The binder covered a largely greasy face of the target, a PilZ domain-containing protein from the Planctomycetota. Neighboring β-strands presented phenylalanine, leucine and methionine side chains there, while the loops at the rim added backbone groups and an acidic residue. PilZ domains are best known as receptors for the bacterial messenger cyclic di-GMP. Every structure and every effect on binding described here was computed, and none has been tested by experiment.

Target sequence: MTTHDETVHGTGFISSTLSISGGSPLDGSATLFQLDGERFGEMHSLVELAISDQALEGRTAAPLSAGAAVSLGFEAPGTPARHGEVVKCDPCGEGWRIGIRLADAA

Starting binder, the first parent sequence: SRRLPPRALRRLLRRVARDPRSRRLARALVDYLRREGGISDRQIDRLYRSHIEAARETRLSPENLVDRTAQAFSYLARR

Co-folded model of the target and the binder:
Amino acid sequence: MTTHDETVHGTGFISSTLSISGGSPLDGSATLFQLDGERFGEMHSLVELAISDQALEGRTAAPLSAGAAVSLGFEAPGTPARHGEVVKCDPCGEGWRIGIRLADAA
Amino acid sequence: SRRLPPRALRRLLRRVARDPRSRRLARALVDYLRREGGISDRQIDRLYRSHIEAARETRLSPENLVDRTAQAFSYLARR
């Protein structure tokens, strides 16, 4: 079932799930560094963050490629740096809603 | 066997972030990364520039900034 109504308003419902199930809003921004592919070395700021042990969602000005490996630093105190993989990149206003699967913290 | 974000790398990254105009520290970091190996000169240059840009343009804590860059190097060097 690879195609389902993904061109129909499904993106709207995905956007309405900004707060990740099991995730919490995180103050401040994240700085993302791409670790592989043709866009290696790009830096992106993510805002409007929601985080759990396994996932980060946020918004960027530029799109990211699904499958990209990334490293992340966070402004929020007590939030250690993480790395992960981009798994979702959907249009959101004038920017993009990014979902990232996080590698285990410890 | 040892993996590569030892204290020396983290200390260099911290010093470079605090004095981003120092050519001496920049050279020391680049030379360190070249000696460690595992990544190309292009990757070293980009990693260095990203670290400086993040240091100048973000509000990351020094610890977070250093950890982010060290993790990036370790990821790239593992091949």

On the target, the strand residues T31, L32 and F33 lay near F40, G41 and M43 and near the stretch from A69 to F74, with E75 in the loop that followed. The binder, a minibinder of 79 residues, met this face with its third and fourth helices and the loop between them. From helix 3, Q43, R46 and L47 reached F40, G41 and F33, while E53 and A54 lay against M43. From the loop, T58, R59 and L60 met T31, E75 and the G73–F74 edge. Helix 4 supplied N64, R68, Q71, A72, Y75 and L76.

The first mutant carried L60→S. In the parent sequence, binder L60 sat in the loop before helix 4 and lay against target residues G73, F74 and E75. With this substitution, the binder was predicted to grip the target much worse, and the parent sequence stood. The model gave no reliable placement for S60, so its contacts could not be described. Serine is small and polar, and it probably gave up most of the greasy cover that leucine had offered F74.

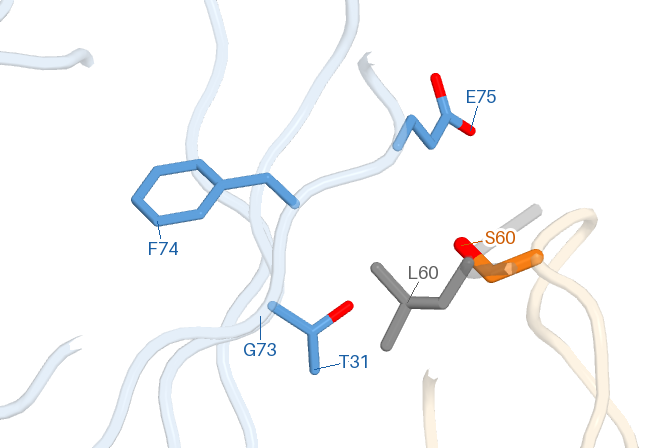
Close-up of L60→S, with the old side chain in gray, the new one in orange and target residues T31, G73, F74 and E75 in blue. Each close-up shows one of several predicted models, with close polar atoms joined by dashes; the text goes by what most predictions agree on, which may be fewer bonds.

The next mutant, R59→L, changed the neighboring loop position, where binder R59 rested against target E75. In silico, the variant's affinity declined greatly relative to the parent sequence, which was kept. No dependable position was obtained for L59. A likely reason is that leucine, being greasy, was a poor neighbor for a charged carboxylate at the edge of the interface.

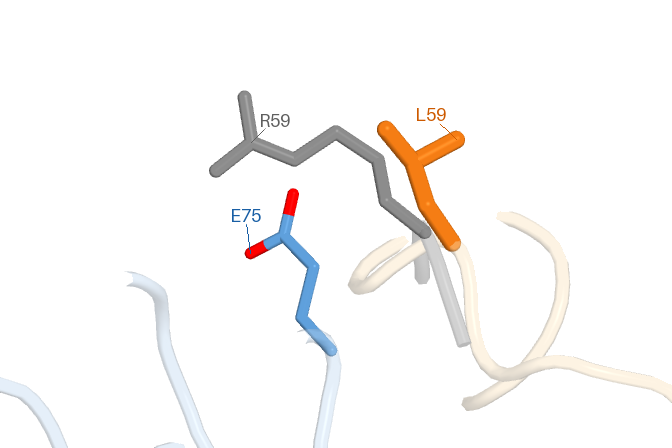
Close-up of R59→L beside target residue E75.

R68→G came next, in helix 4. Binder R68 had packed against target S71, L72 and G73, and its own backbone had hydrogen-bonded to S71. The mutant was flagged as probably looser than the parent sequence, so the arginine stayed. G68 kept the backbone hydrogen bond, but the binder shifted on the target. S50 gained a hydrogen bond to the backbone of G41 and Y75 a contact with H83, while E53 lost M43, R59 lost E75 and N64 lost its hydrogen bond to the backbone of T79. Glycine has no side chain, and the loss of packing on L72 and G73 probably outweighed the gains.

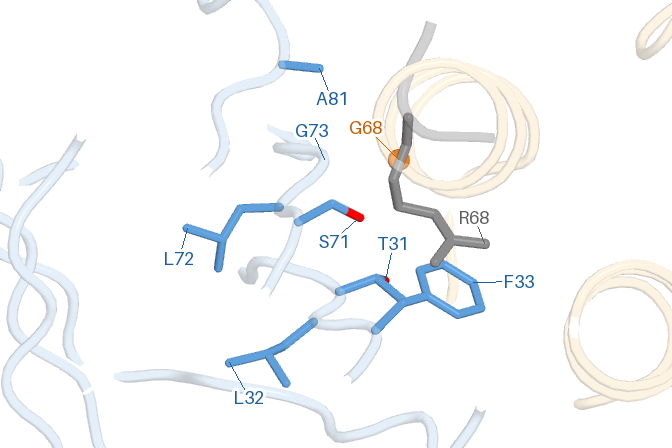
Close-up of R68→G, with target residues T31, L32, F33, S71, L72, G73 and A81.

The following mutant combined R46→I, L47→F and L60→F. On helix 3, binder R46 had packed on target F40 and G41 and hydrogen-bonded to the backbone of G41, while L47 had packed on F33; L60 held the loop contacts already described. Modelled scoring placed this mutant below the parent sequence, which remained in place. None of the three new side chains could be positioned with confidence. Isoleucine cannot replace the hydrogen bond of R46, which may have contributed, but the three substitutions were made together and their effects could not be separated.

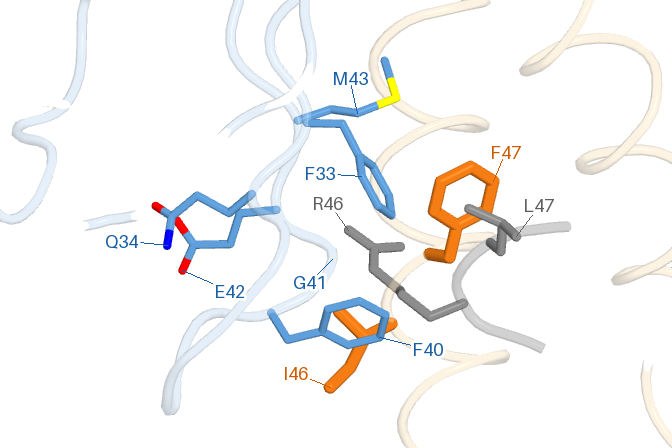
Close-up of R46→I and L47→F laid onto the earlier design's pose, with target residues F33, Q34, F40, G41, E42 and M43.

A72→L enlarged a small residue on helix 4 that packed on target F33. Computationally, the binder carrying it bound far less favorably than the parent sequence, and alanine was retained. The position of L72 was not resolved with any certainty. The added bulk probably had no ready space where helix 4 ran close to the strands.

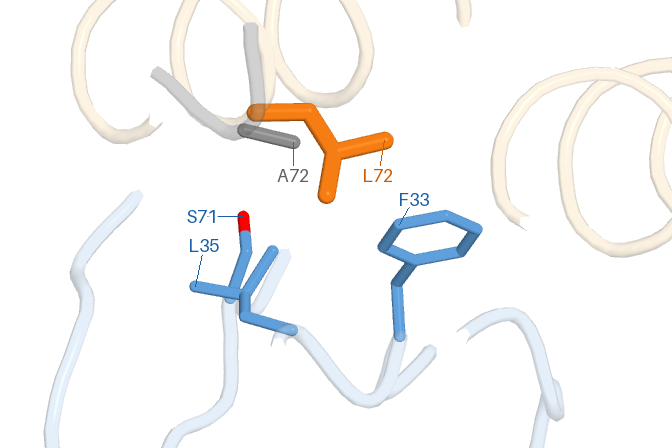
Close-up of A72→L laid onto the earlier design's pose, with target residues F33, L35 and S71.

In N64→W, the substitution fell near the start of helix 4. Binder N64 had packed on target G73 and F74, and its side chain had hydrogen-bonded to the backbone of F74 and T79. With tryptophan, predicted binding came out much weaker than for the parent sequence, which was left unchanged. W64 had no trustworthy placement. Its side chain is far larger than that of asparagine and lacks the amide, so both poor fit and lost hydrogen bonding were plausible causes.

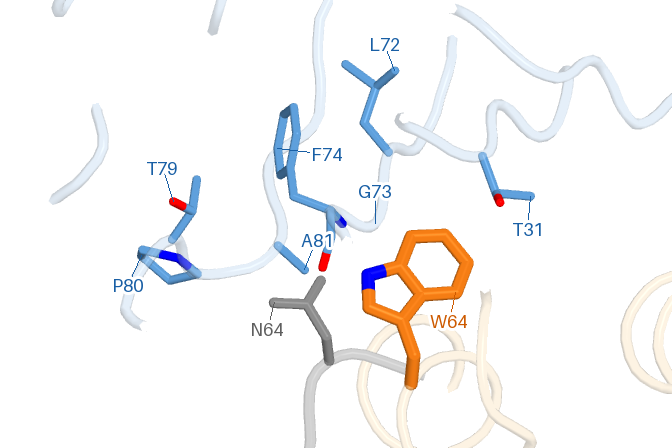
Close-up of N64→W laid onto the earlier design's pose, with target residues T31, L72, G73, F74, T79, P80 and A81.

E53→L replaced an acidic residue of helix 3 that packed on target M43. With this substitution, the binder was predicted to grip the target better, and the E53→L mutant became the new parent sequence. L53 still packed on M43. Elsewhere, R68 gained a contact with T31, and Q71 gained packing on R82 and a hydrogen bond to the backbone of H83. Leucine was probably the better partner for methionine, since both are nonpolar and a carboxylate pays a price for losing water.

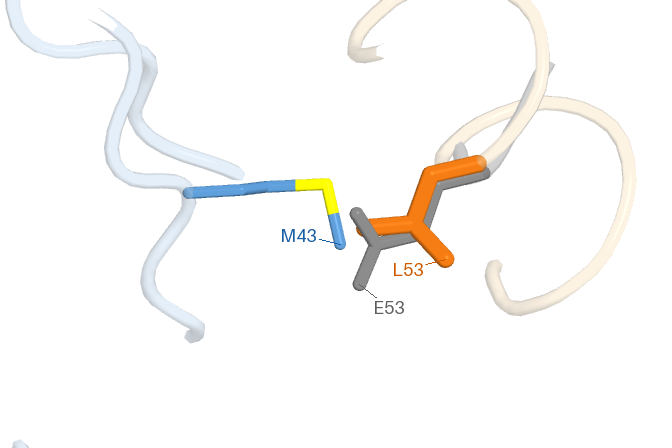
Close-up of E53→L against target residue M43.

R42→E reversed a charge on helix 3, at a position that only grazed target E38 and F40. In silico, the variant's affinity declined relative to the parent sequence, so R42 was kept. E42 made no lasting contact with the target, and the mutant also lost the R68 contact with T31 and the Q71 hydrogen bond to the backbone of H83. Repulsion between the new glutamate and target E38 was a reasonable explanation.

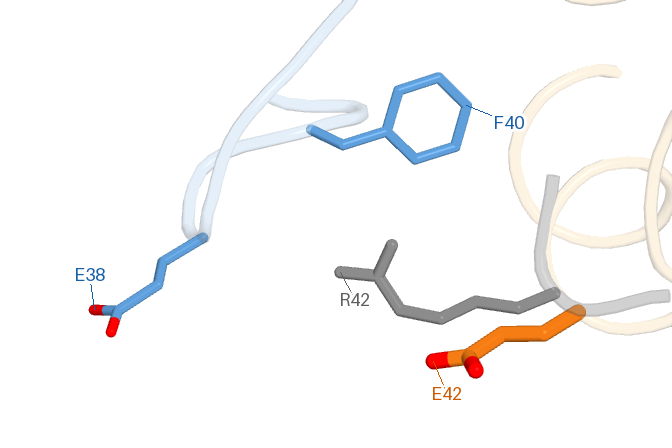
Close-up of R42→E near target residues E38 and F40.

R68→Q returned to the middle of helix 4. Binder R68 now packed on target T31, S71, L72 and G73, with its backbone still hydrogen-bonded to S71. The mutant was flagged as probably much tighter than the parent sequence, and it took over that role. The side chain of Q68 hydrogen-bonded to the backbone of T31, S71 and G73 and to the side chain of S71, while packing on F33, L72 and G73. Y75 gained H83. N64 gave up its packing on G73 and F74 and its hydrogen bond to T79, but gained one to the backbone of A76. Glutamine is shorter than arginine and uncharged, which probably suited a site rich in polar backbone groups beside greasy side chains.

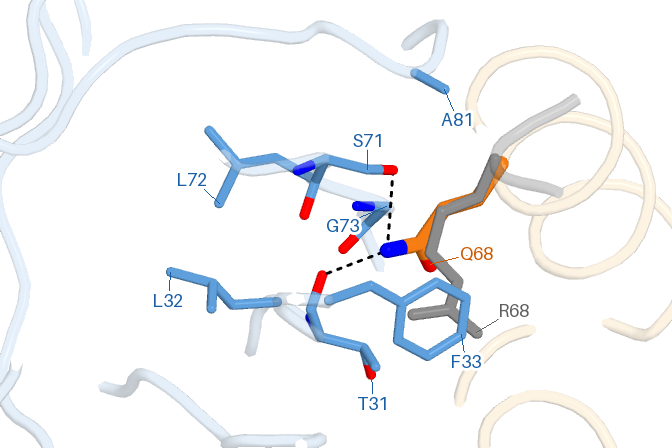
Close-up of R68→Q, with target residues T31, L32, F33, S71, L72, G73 and A81.

T69→R altered the next residue along helix 4, where binder T69 made only marginal contact with target F33. Modelled scoring placed the mutant below the parent sequence, and the threonine remained. R69 did pack on F33, and A54 regained contact with M43. These contacts did not explain the decline, though a charged side chain placed against a greasy surface may have carried a cost.

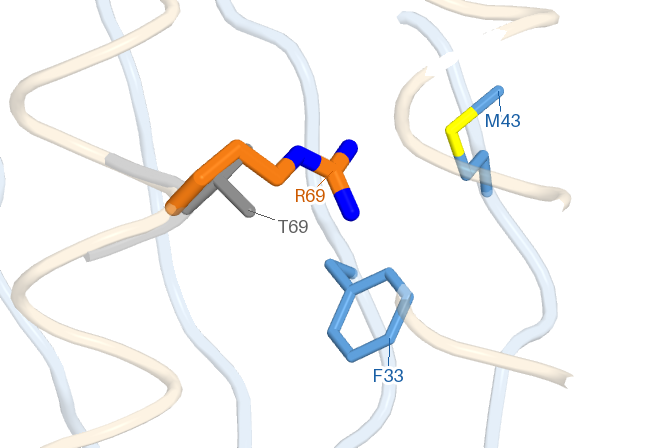
Close-up of T69→R, with target residues F33 and M43.

R59→E revisited the loop residue that packed on target E75, this time reversing its charge. Computationally, the binder carrying it bound about as well as the parent sequence, which was therefore not replaced. E59 also packed on E75. Two like charges would ordinarily repel, and the contacts did not show what offset this; perhaps both side chains stayed largely in water.

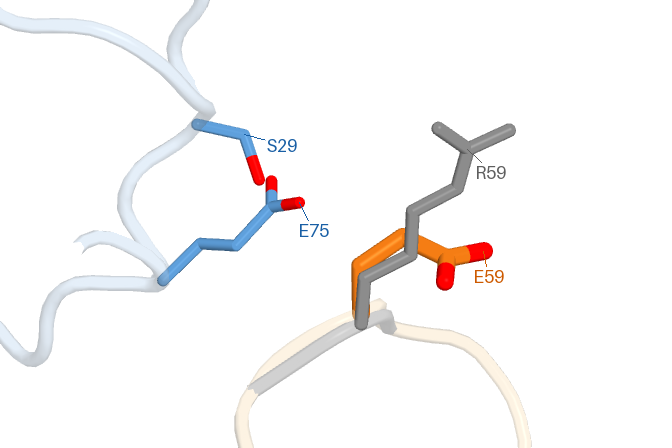
Close-up of R59→E, with target residues S29 and E75.

L60→S was then tried again, now in a parent sequence that carried L53 and Q68. Here binder L60 packed on target T31, G73, F74 and E75. With serine, predicted binding came out about equal to that of the parent sequence, and leucine was kept. S60 formed a hydrogen bond to T31. L47 also gained F40, N64 a hydrogen bond to the backbone of G78, and Q68 a contact with A81. These new contacts may have compensated for the lost greasy packing, which would explain why the same substitution had looked so costly in the starting binder.

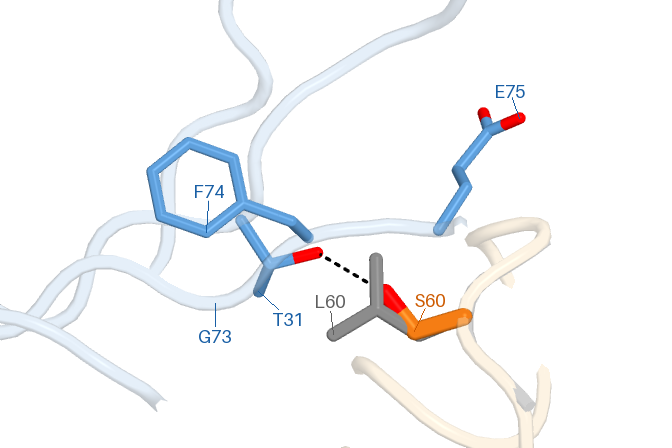
Close-up of L60→S in the later parent sequence, with target residues T31, G73, F74 and E75.

The next mutant joined V30→A, P62→I and N64→Q. Binder V30, on helix 2, and P62, at the start of helix 4, had no steady contact with the target; the side chain of N64 hydrogen-bonded to the backbone of F74 and A76. With these substitutions, the binder was predicted to grip the target much worse, and the parent sequence stood. A30 and I62 still made no steady contact. Q64 kept the hydrogen bond to F74 but lost the one to A76, although L47 gained F40, A54 gained M43 and Q68 gained A81. The longer side chain of glutamine may have fitted less well, but the other two substitutions could equally have contributed.

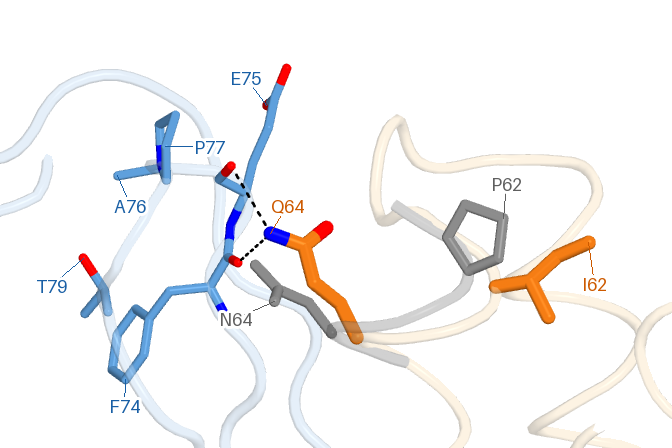
Close-up of P62→I and N64→Q, with target residues F74, E75, A76, P77 and T79.

A72→I tested another larger side chain at the helix 4 alanine, which by now only brushed target L35 and S71. In silico, the variant's affinity declined relative to the parent sequence, and A72 was retained. I72 packed on F33, L35 and S71, and Q68 gained A81. More contact thus came with weaker predicted binding; crowding from the branched side chain was a possible cause, though the contacts did not prove it.

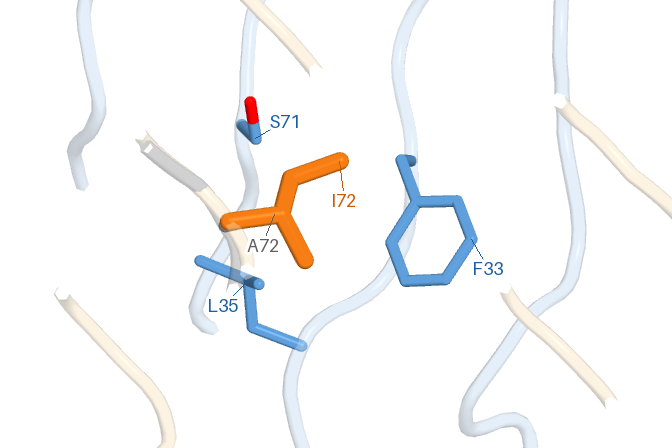
Close-up of A72→I, with target residues F33, L35 and S71.

L76→D placed an acid near the end of helix 4, where binder L76 packed on target F40. The mutant was flagged as probably much looser than the parent sequence, so the leucine stayed. D76 could not be placed reliably. A charged carboxylate was probably a poor substitute for leucine against an aromatic ring.

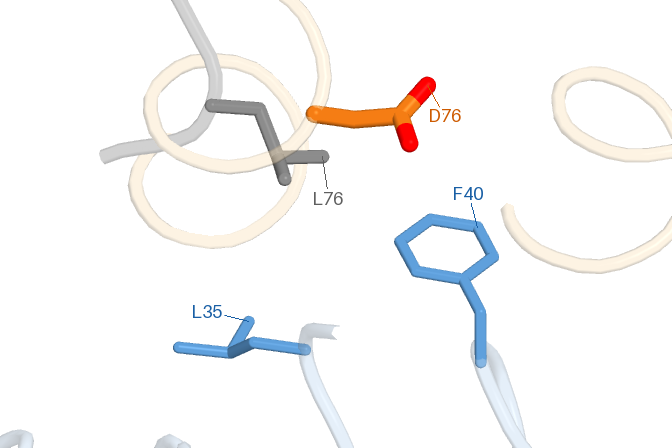
Close-up of L76→D, with target residues L35 and F40.

R3→T, A26→H and R78→A were made together, in the first loop, helix 2 and helix 4. None of the three original residues had a steady contact with the target. Modelled scoring placed this mutant above the parent sequence, and it became the new parent. T3, H26 and A78 made no steady contact either, so the interface did not explain the gain, nor could it be assigned to any one substitution.

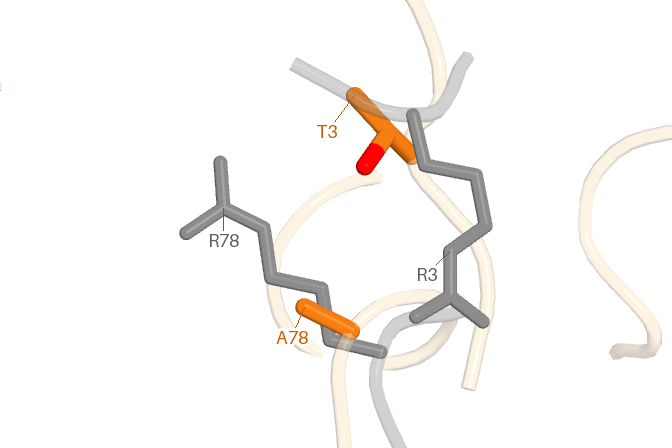
Close-up of R3→T and R78→A, with no target residue near enough to be drawn.

This mutant was the best of the series, and its predicted binding was far stronger than that of the starting binder. It carried E53→L, R68→Q, R3→T, A26→H and R78→A.

Best binder: SRTLPPRALRRLLRRVARDPRSRRLHRALVDYLRREGGISDRQIDRLYRSHILAARETRLSPENLVDQTAQAFSYLAAR

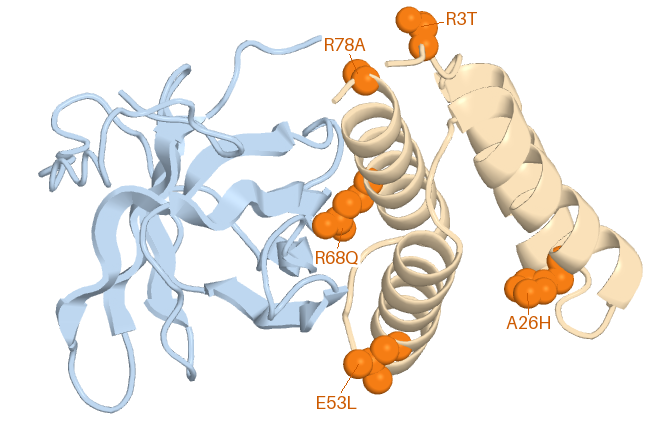
The whole complex, with the target in pale blue, the binder in pale orange and the side chains that differ from the starting binder as orange spheres.

The predictions favored a binder that matched this target's greasy strands with nonpolar side chains and its exposed backbone with neutral, polar ones. Helix 4 carried much of the interface. Position 68 called for glutamine, which hydrogen-bonded around T31 and S71; arginine was weaker there and glycine weaker still. Position 64 favored asparagine, since tryptophan was costly and glutamine was doubtful, having been tested only in company. Position 72 favored a small alanine over leucine or isoleucine, and position 76 a leucine over an acid, facing L35 and F40. Position 69 was better left as threonine than made arginine.

On helix 3, leucine was favored over glutamate at position 53, although its contact with M43 was no longer among the main ones in the best binder. Arginine was preferred to glutamate at position 42, near the acidic E38. R46 and L47 remained in contact with F40, G41 and F33, but their replacements were tested only together. In the loop, position 59 accepted arginine or glutamate beside E75 but not leucine, with the caveat that the two replacements were tried in different parent sequences. Leucine at position 60 was the safer choice, because the cost of serine depended on the rest of the binder. Above all, the predictions advised against acids facing the greasy patch, extra bulk where helix 4 ran close to the strands, and the assumption that more contacts meant tighter binding.